# Reading a binder's interface with a dihydrofolate reductase family protein

A binder for this site has a mixed chemical problem to solve. The target, a dihydrofolate reductase family protein from Bacillota, presents β-strands whose backbones need hydrogen-bond partners, greasy side chains that prefer to be covered, and charged groups that are costly to take out of water.

Target sequence: MDYIYKDDKNKWIVVIDPQGQISFNQSVYQNPRLKDKNLIVILTENISSQYLETLKSLNISYLFTGKDEIDLRLVLEKLYDLFSIKKLLLQGGGITNTYFIKEDLIDEFSLVVSPVASGEEKQPNIFEDCHEYIGQTFDLKQSYLLMKSGLYLKYVRK

Starting binder, a 94-residue miniprotein: MKRPKLYAFLLYGPPPTKEGYRLLSIEAAVSEDDDGIVAFMFIWQHKETGDIDFTYEVYRREGDDDDLDDDDFTLEDFDALLDGFVVQYYLPFQ

Folding the sequences together gives this model.
């Protein structure tokens, strides 16, 4: 049921799209963010056969990781087992990070502290929209100054 | 359980602004080399046309000086820094 496409690039972008809402077409090959990389789309099982045939025709891998909801642990196991992916960088921002931290799946997080005073009400947060106290603690592994008065902090799983 | 190691990054500070554009996302890349480079890519959408643009902020470890300018930093440079895979969050553009 899963579809696996591999070539010799061994570079991947993983897209979690439980309901198949992203419409893919031939323009994916012209997207500079996708150059020399292969896509893996993470889906639930409630996806049309036409959508899946489109993904296959574009050489886009897809993985089923739950009937109605994404099972994040299954996503990670399949990425490891089927694609030998050892490191995954989460680019989805604080809301995405929250999905993973709530399952105790974040191994490292890093902050670059900007030397800019905002005064604005909204501030970015590494974990957003959790609606509950997470309570997990991390060890500080690295801290150093960056050029332009920035501060780098790396926290790792205890 | 065998699984990928997961990494998250945050630029903690006010997001930049770009006249006529909305900020869609901030992505991070970090070198795990001793050079200590952290780059952020800002993805913008023009409010009227929908055109997509990229800008960058590059942070280098103090003392590891390099003449690389933020204005000279490219998408190719950003991709070269990545040491992991990108996970697109659920419905980021809707």
């Amino acid at each position: 049921m899963d579809y696996i496409y591999k070539d010799d690039k061994n570079k991947w972008i993983v897209v979690i799209d439980p309901q198949g809402q992203i419409s893919f077409n031939q323009s994916v090959y012209q997207n500079p963010r996708l150059k020399d990389k292969n896509l893996i789309v993470i889906l639930t099982e409630n996806i049309s056969s036409q959508y899946l045939e489109t993904l296959k025709s574009l050489n886009i891998s897809y993985l089923f990781t739950g009937k109605d909801e994404i099972d994040l642990r299954l996503v990670l196991e399949k990425l490891y087992d089927l694609f030998s992916i050892k490191k995954l960088l989460l680019q989805g921002g604080g809301i995405t990070n929250t999905y993973f931290i709530k399952e105790d799946l974040i191994d490292e997080f890093s902050l670059v502290v900007s030397p800019v005073a905002s005064g604005e009400e909204k501030q970015p947060n590494i974990f957003e929209d959790c609606h509950e106290y997470i309570g997990q603690t991390f060890d500080l592994k690295q801290s150093y100054l960056l050029m332009k008065s920035g501060l780098y902090l790396k926290y790792v799983r205890k | 359980m065998k699984r990928p190691k997961l990494y998250a990054f945050l630029l903690y500070g006010p997001p930049p602004t770009k006249e006529g554009y909305r900020l869609l996302s901030i992505e991070a890349a970090v070198s795990e080399d001793d050079d200590g480079i952290v780059a952020f890519m800002f993805i913008w959408q023009h409010k009227e046309t929908g055109d997509i643009d990229f800008t960058y902020e590059v942070y280098r470890r103090e003392g590891d000086d390099d003449d690389l300018d933020d204005d000279d930093f490219t998408l190719e440079d950003f991709d070269a820094l990545l040491d992991g895979f990108v996970v697109q969050y659920y419905l980021p553009f809707q």

All structures and outcomes here are computed, and none has been confirmed by experiment. Each variant mutates the binder and is compared with the best design so far.

## 1. Would Lys2Ile + Glu32Ala make the binder hold on more firmly?

Prediction: No, about as firmly as before.

Both positions lie in loops. Ile2 rests against the target's Tyr80 just as lysine does, while Ala32 gives up a salt bridge to the target's Lys87. That charge pair seems dispensable, and the starting design stays.

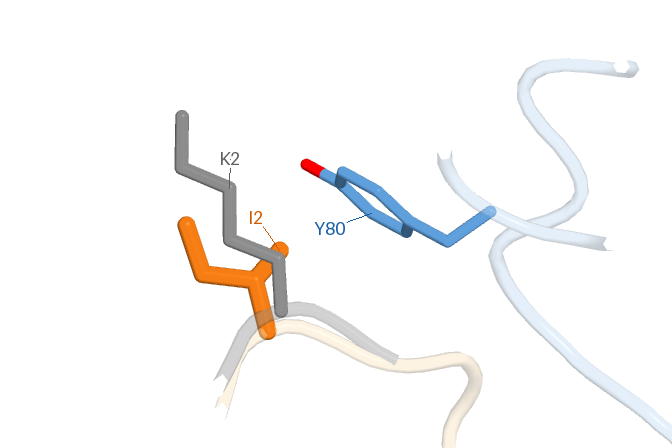
Lys2Ile beside the target's Tyr80, with the old side chain gray, the new one orange and target residues blue. These views use one predicted model apiece and draw its polar contacts as dashes; the text counts only contacts that most of the models share.

## 2. Which direction does binding move with Phe9His + Tyr59Trp?

Prediction: Upward.

In the binder's first strand, Phe9 lies against the target's Leu89 and Ser110; histidine instead hydrogen-bonds to target Gln91 and the Leu90 backbone. In the fourth strand, Trp59 keeps tyrosine's contacts with target Val112 and Leu146, and its larger ring also reaches Pro115, Lys148 and Gly150. Better polar pairing or broader coverage could explain the gain. Both mutations carry forward.

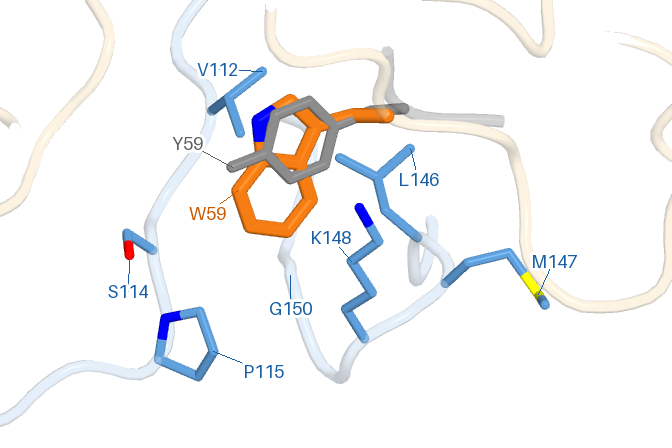
Tyr59Trp among the target's Val112, Pro115, Leu146, Lys148 and Gly150.

## 3. How does Lys2Met + Phe85Met look for binding?

Prediction: Unremarkable, with binding unchanged.

These loop methionines inherit the old contacts: target Tyr80 for position 2, and target Lys87 and Leu89 for position 85. A flexible, greasy chain apparently serves as well as either original. Neither is kept.

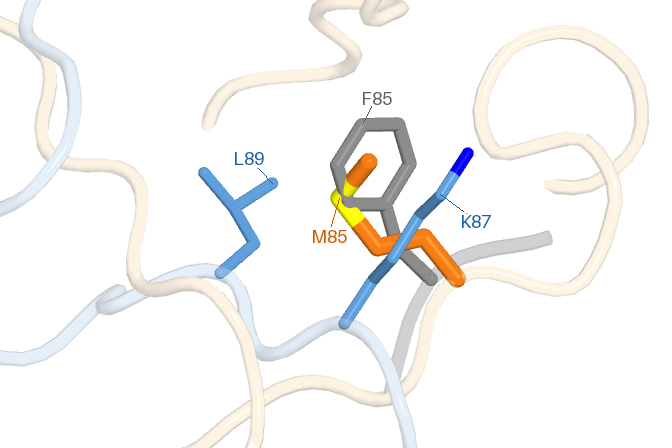
Phe85Met next to the target's Lys87 and Leu89.

## 4. Does Ala28Val + Gln94Arg strengthen or weaken binding?

Prediction: Neither; it stays about the same.

Position 28, in the second strand, hydrogen-bonds to the target's Gln91 through its backbone, which valine can do equally well. At the binder's tail, Gln94 only grazes target Gln21, and arginine finds no lasting partner. The pair is set aside.

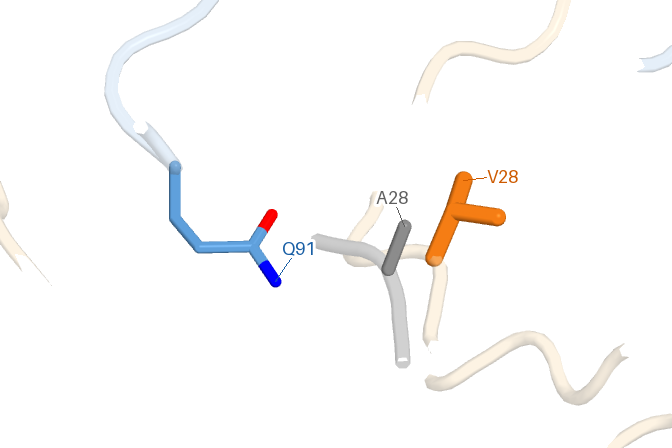
Ala28Val beside the target's Gln91.

## 5. Would Arg60Lys + Phe85Leu give a firmer grip?

Prediction: No, the grip is much the same.

Lys60, in the fourth strand, retains the backbone pairing with the target's Met147 and now also nestles against that residue. Leu85 keeps target Lys87 but loses Leu89. These small shifts may cancel or simply matter little, and neither mutation is kept.

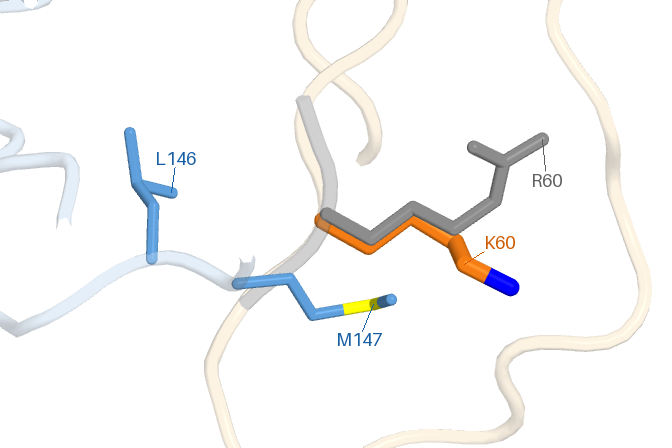
Arg60Lys near the target's Leu146 and Met147.

## 6. Which way does binding go with Pro4Asn + Gln88Tyr?

Prediction: Nowhere; it stays flat.

Asn4 occupies much the same spot as the loop proline and adds hydrogen bonds to the target backbone at Leu76 and Ile85. In the fifth strand, Gln88 sits among target Val14, Ile16, Leu88, Leu90 and Phe100, whereas tyrosine loses that packing and its backbone pairing. Perhaps the gain offsets the loss. The best design so far stands.

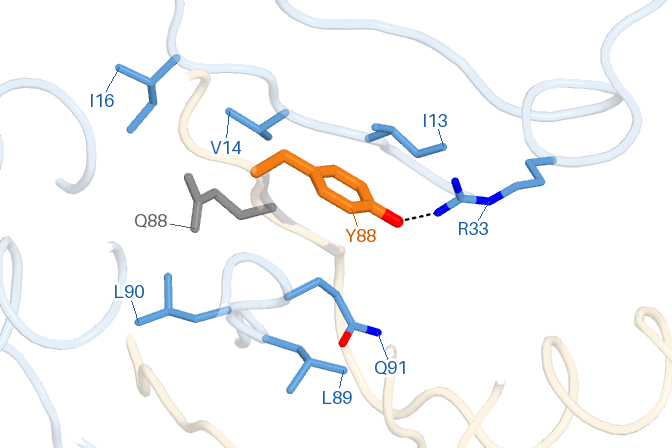
Gln88Tyr near the target's Val14, Ile16, Leu90 and Gln91.

## 7. How does binding fare with Gly13Tyr + Phe54Tyr?

Prediction: Poorly; it deteriorates.

Gly13, just past the first strand, only brushes the target, while tyrosine hydrogen-bonds to target Ser114 and Ser118 and leans on Pro124. In the fourth strand, Tyr54 trades packing on target Arg33 for Pro32 and a hydrogen bond to Asn31. The extra contacts do not explain a decline, though losing glycine's backbone freedom might. Both are dropped.

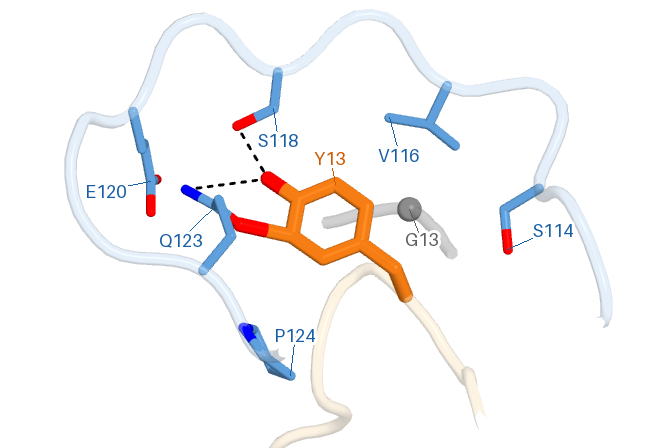
Gly13Tyr beside the target's Ser114, Ser118 and Pro124.

## 8. Is binding stronger or weaker with Arg61Met + Pro92His?

Prediction: Neither; it holds roughly level.

Met61 lies against the target's Tyr144 as arginine does, suggesting that this loop contact needs no charge. Pro92, in the tail, hardly reaches target Tyr99, and histidine makes no stable contact. Nothing carries forward.

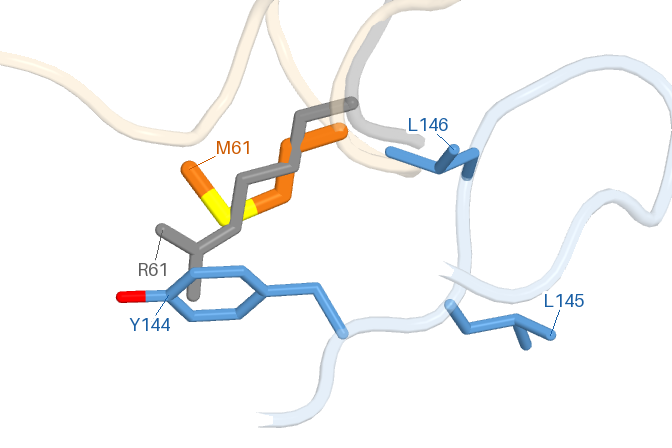
Arg61Met near the target's Tyr144, Leu145 and Leu146.

## 9. Would the binder hold more firmly with Glu27Thr + Phe93Leu?

Prediction: No, far less firmly.

Glu27, in the second strand, forms a salt bridge with the target's Arg33. Threonine, short and neutral, loses it while still touching target Gln91. In the tail, Phe93 only skims target Gln19 and Gln21, and leucine settles on nothing. The missing salt bridge is the likelier cause, though it is not tested alone. The variant is discarded.

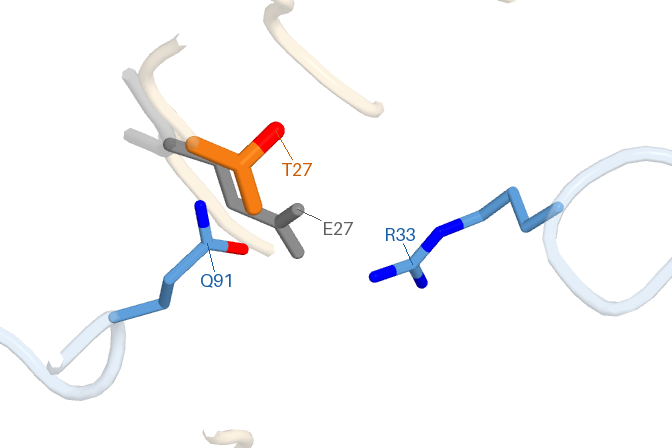
Glu27Thr with the target's Arg33 and Gln91.

## 10. Where does Arg3Val + Gly13Tyr take binding?

Prediction: Downward.

Arg3, in the opening loop, pairs with the target's Asp107 and lies along Leu76 and Leu105. Valine keeps Leu76, adds Glu77 and escapes the positive charge of target Arg157, but forfeits Leu105 and the salt bridge. Tyr13 makes only glancing contact this time. Either mutation could be responsible, although both Gly13Tyr variants have now lost ground. Neither is kept.

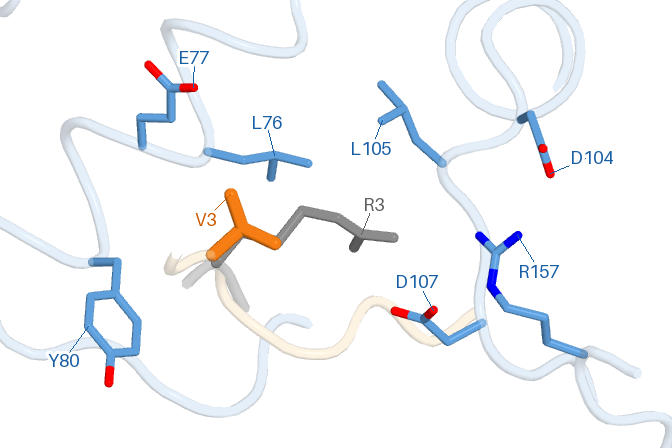
Arg3Val among the target's Leu76, Glu77, Leu105, Asp107 and Arg157.

## 11. How does Ala8Val + Leu10Gln look for binding?

Prediction: Unremarkable, with little change.

Both first-strand positions keep their backbone hydrogen bonds to the target. Val8 adds packing against target Leu90 and Ile106, while Gln10 holds Leu111 and Ile126 but lets go of Pro124 and Asn125. The intact strand pairing may be what matters most. The pair is not adopted.

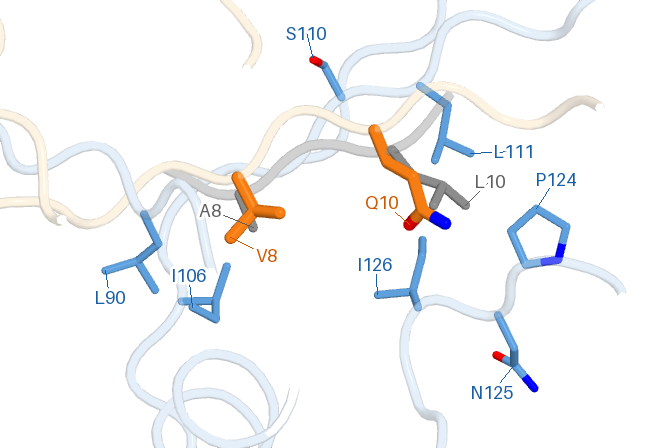
Ala8Val and Leu10Gln with the target's Leu90, Ile106, Leu111, Pro124 and Ile126.

## 12. Does Val87Ala + Pro92Ala strengthen or weaken binding?

Prediction: It weakens it greatly.

Val87, in the fifth strand, touches the target's Ile13 and Gln91 and pairs with the Val14 backbone. The variant has no reliably modelled position on the target, so its contacts cannot be read. Since variant 8 tolerates losing Pro92, suspicion falls on Ala87, which fills less space than valine and favors strands less. Both are dropped.

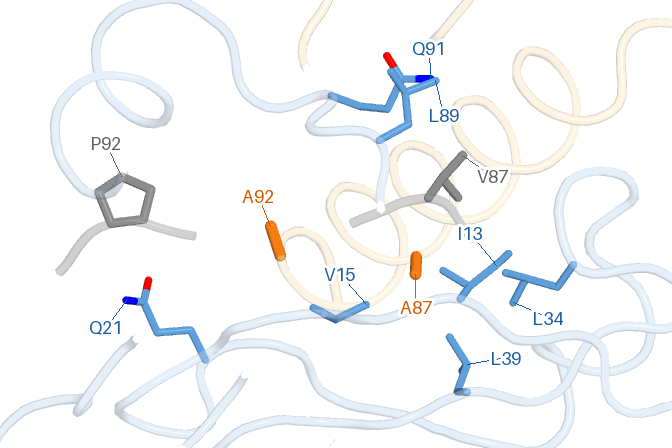
Val87Ala + Pro92Ala laid onto the earlier design's pose, near the target's Ile13, Val15, Leu89 and Gln91.

## 13. Would Leu11Met + Met41Asp tighten the binder's hold?

Prediction: No, the hold loosens.

Leu11, in the first strand, rests on the target's Val112, which methionine only brushes. In the third strand, Asp41 turns a faint contact with target Arg33 into a salt bridge. The lost packing, or the cost of taking aspartate out of water, may outweigh that new pair. Neither is kept.

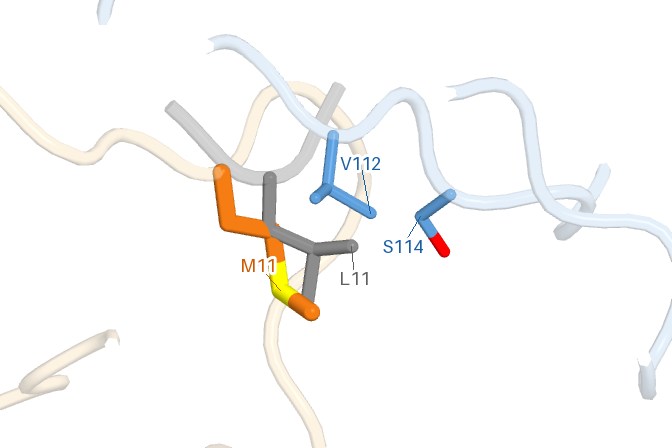
Leu11Met near the target's Val112 and Ser114.

## 14. Which direction does binding move with Tyr12Asn + Tyr90Pro?

Prediction: Nowhere; it stays about level.

Asn12 preserves the first strand's backbone bonds to target Val112 and Ser114, losing only the contact with Gln123. In the fifth strand, Pro90 exchanges tyrosine's contacts with target Ile16, Pro18, Thr96 and Tyr99 for Gln91 and Gly92, and its neighbors lose their backbone pairing with Ile16. The contacts do not explain why this costs so little. The best design so far remains.

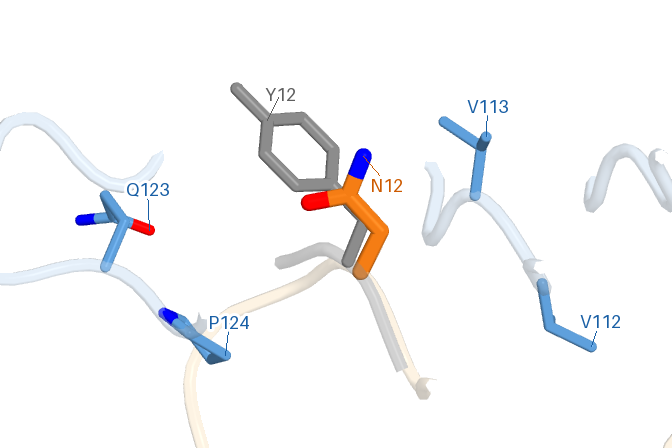
Tyr12Asn beside the target's Val112, Val113, Gln123 and Pro124.

## 15. What is the outlook for binding with Arg60Gln + Gln88Leu?

Prediction: Promising; binding improves.

The binder's Leu88 keeps glutamine's backbone bonds and the same greasy target neighbors: Val14, Ile16, Leu88, Leu90 and Phe100. Hydrocarbon plausibly suits that pocket better than a polar amide. Gln60 sheds a positive charge and adds packing on target Met147, although Lys60 makes that contact in variant 5 without a net gain. Leucine is the likelier contributor, but neither is tested alone. Both carry forward.

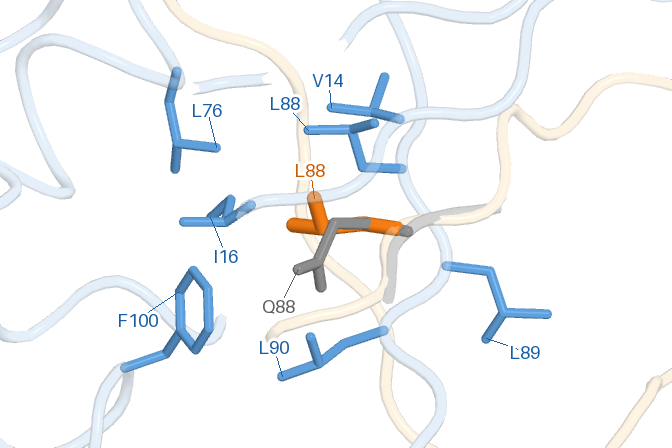
Gln88Leu among the target's Val14, Ile16, Leu88, Leu90 and Phe100.

## 16. Does Lys2Val + Asp79Met make binding stronger or weaker?

Prediction: Neither; it is about the same.

Valine, like the other residues tried at position 2, touches the target's Tyr80. In the binder's helix, Asp79 now barely reaches target Pro32 and Lys37, while methionine settles against Arg33. That added contact brings no evident benefit, and the pair is left behind.

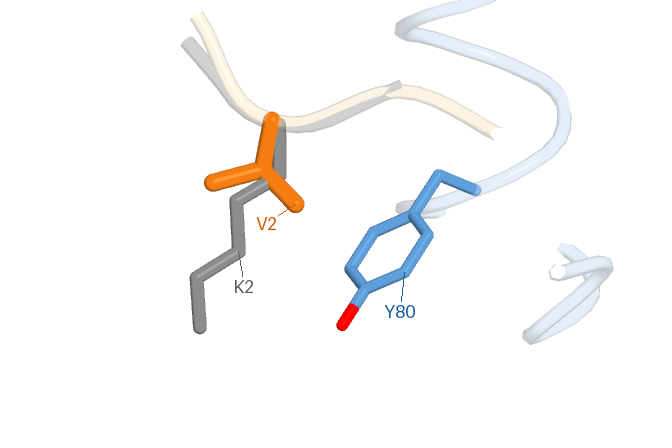
Lys2Val beside the target's Tyr80.

## 17. Would Val30Thr + Phe93Leu bind more firmly?

Prediction: No, about as firmly.

Thr30, in the second strand, loses valine's contact with the target's Tyr152. Phe93 now rests on target Pro18 and Gln19, and leucine does likewise. Its tolerance here points further toward Glu27Thr as the trouble in variant 9, although the background differs. Neither mutation is adopted.

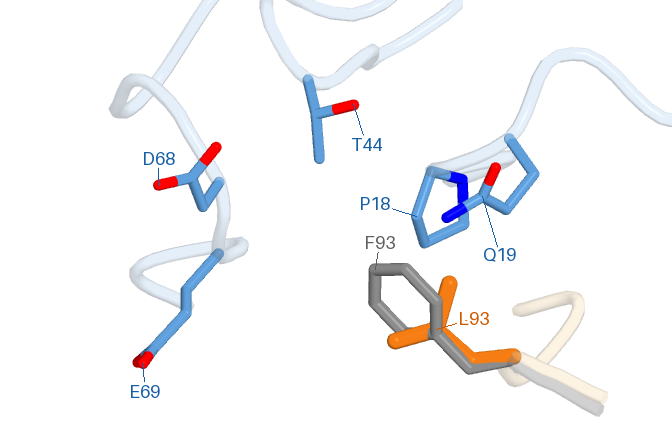
Phe93Leu next to the target's Pro18 and Gln19.

## 18. Which way does Leu75Gly + Val86Phe move binding?

Prediction: Downward.

Gly75 gives up leucine's packing on the target's Pro32 and Arg33, and glycine also tends to destabilize a helix like this one. In the fifth strand, Phe86 keeps the backbone pairing and the contacts with target Trp12 and Ile85, but swaps Leu88 for Asn10 and Lys11. Either change could be costly, and both are dropped.

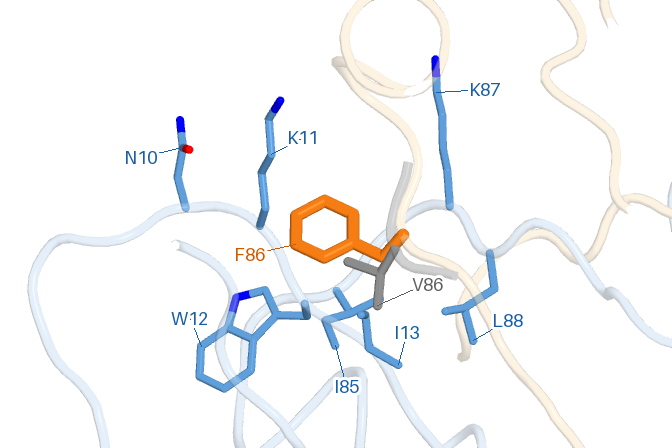
Val86Phe among the target's Asn10, Lys11, Trp12, Ile85 and Leu88.

## What this target wants from a binder

The best design overall is variant 15, which carries Phe9His + Tyr59Trp + Arg60Gln + Gln88Leu. It is predicted to bind far better than the start, with a confidently modelled interface.

Final sequence: MKRPKLYAHLLYGPPPTKEGYRLLSIEAAVSEDDDGIVAFMFIWQHKETGDIDFTYEVWQREGDDDDLDDDDFTLEDFDALLDGFVVLYYLPFQ

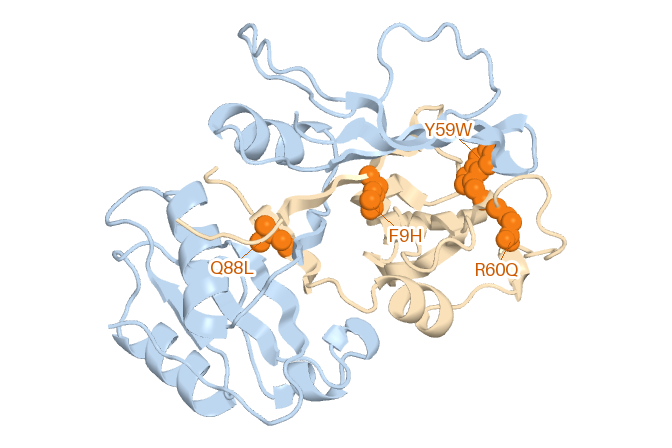
The final complex, with the target pale blue, the binder pale orange and side chains that differ from the start as orange spheres.

The predictions favor a binder built around strand pairing. Binder positions 5 to 12 run along the target's 86–90 and 107–114 stretches, positions 86 to 91 pair with its 14–16 and 87–91 stretches, and positions 60 and 62 bond to its Met147 and Leu145.

On that framework, they favor a large aromatic at binder position 59, a hydrogen-bonding histidine at 9, leucine in the greasy pocket at 88 and a neutral glutamine at 60. These gains come in pairs, so individual credit remains uncertain. Binder positions 2 and 85 accept several side chains able to make nonpolar contact.

The predicted losses, also from paired mutations, argue for keeping the binder's Glu27 opposite target Arg33, its Arg3 opposite target Asp107, and its hydrophobic Leu11, Leu75, Val86 and Val87. Above all, they warn against the variants that remove Glu27 or shrink Val87. They also disfavor tyrosine in place of Gly13, and show that an extra hydrogen bond or salt bridge need not improve predicted binding.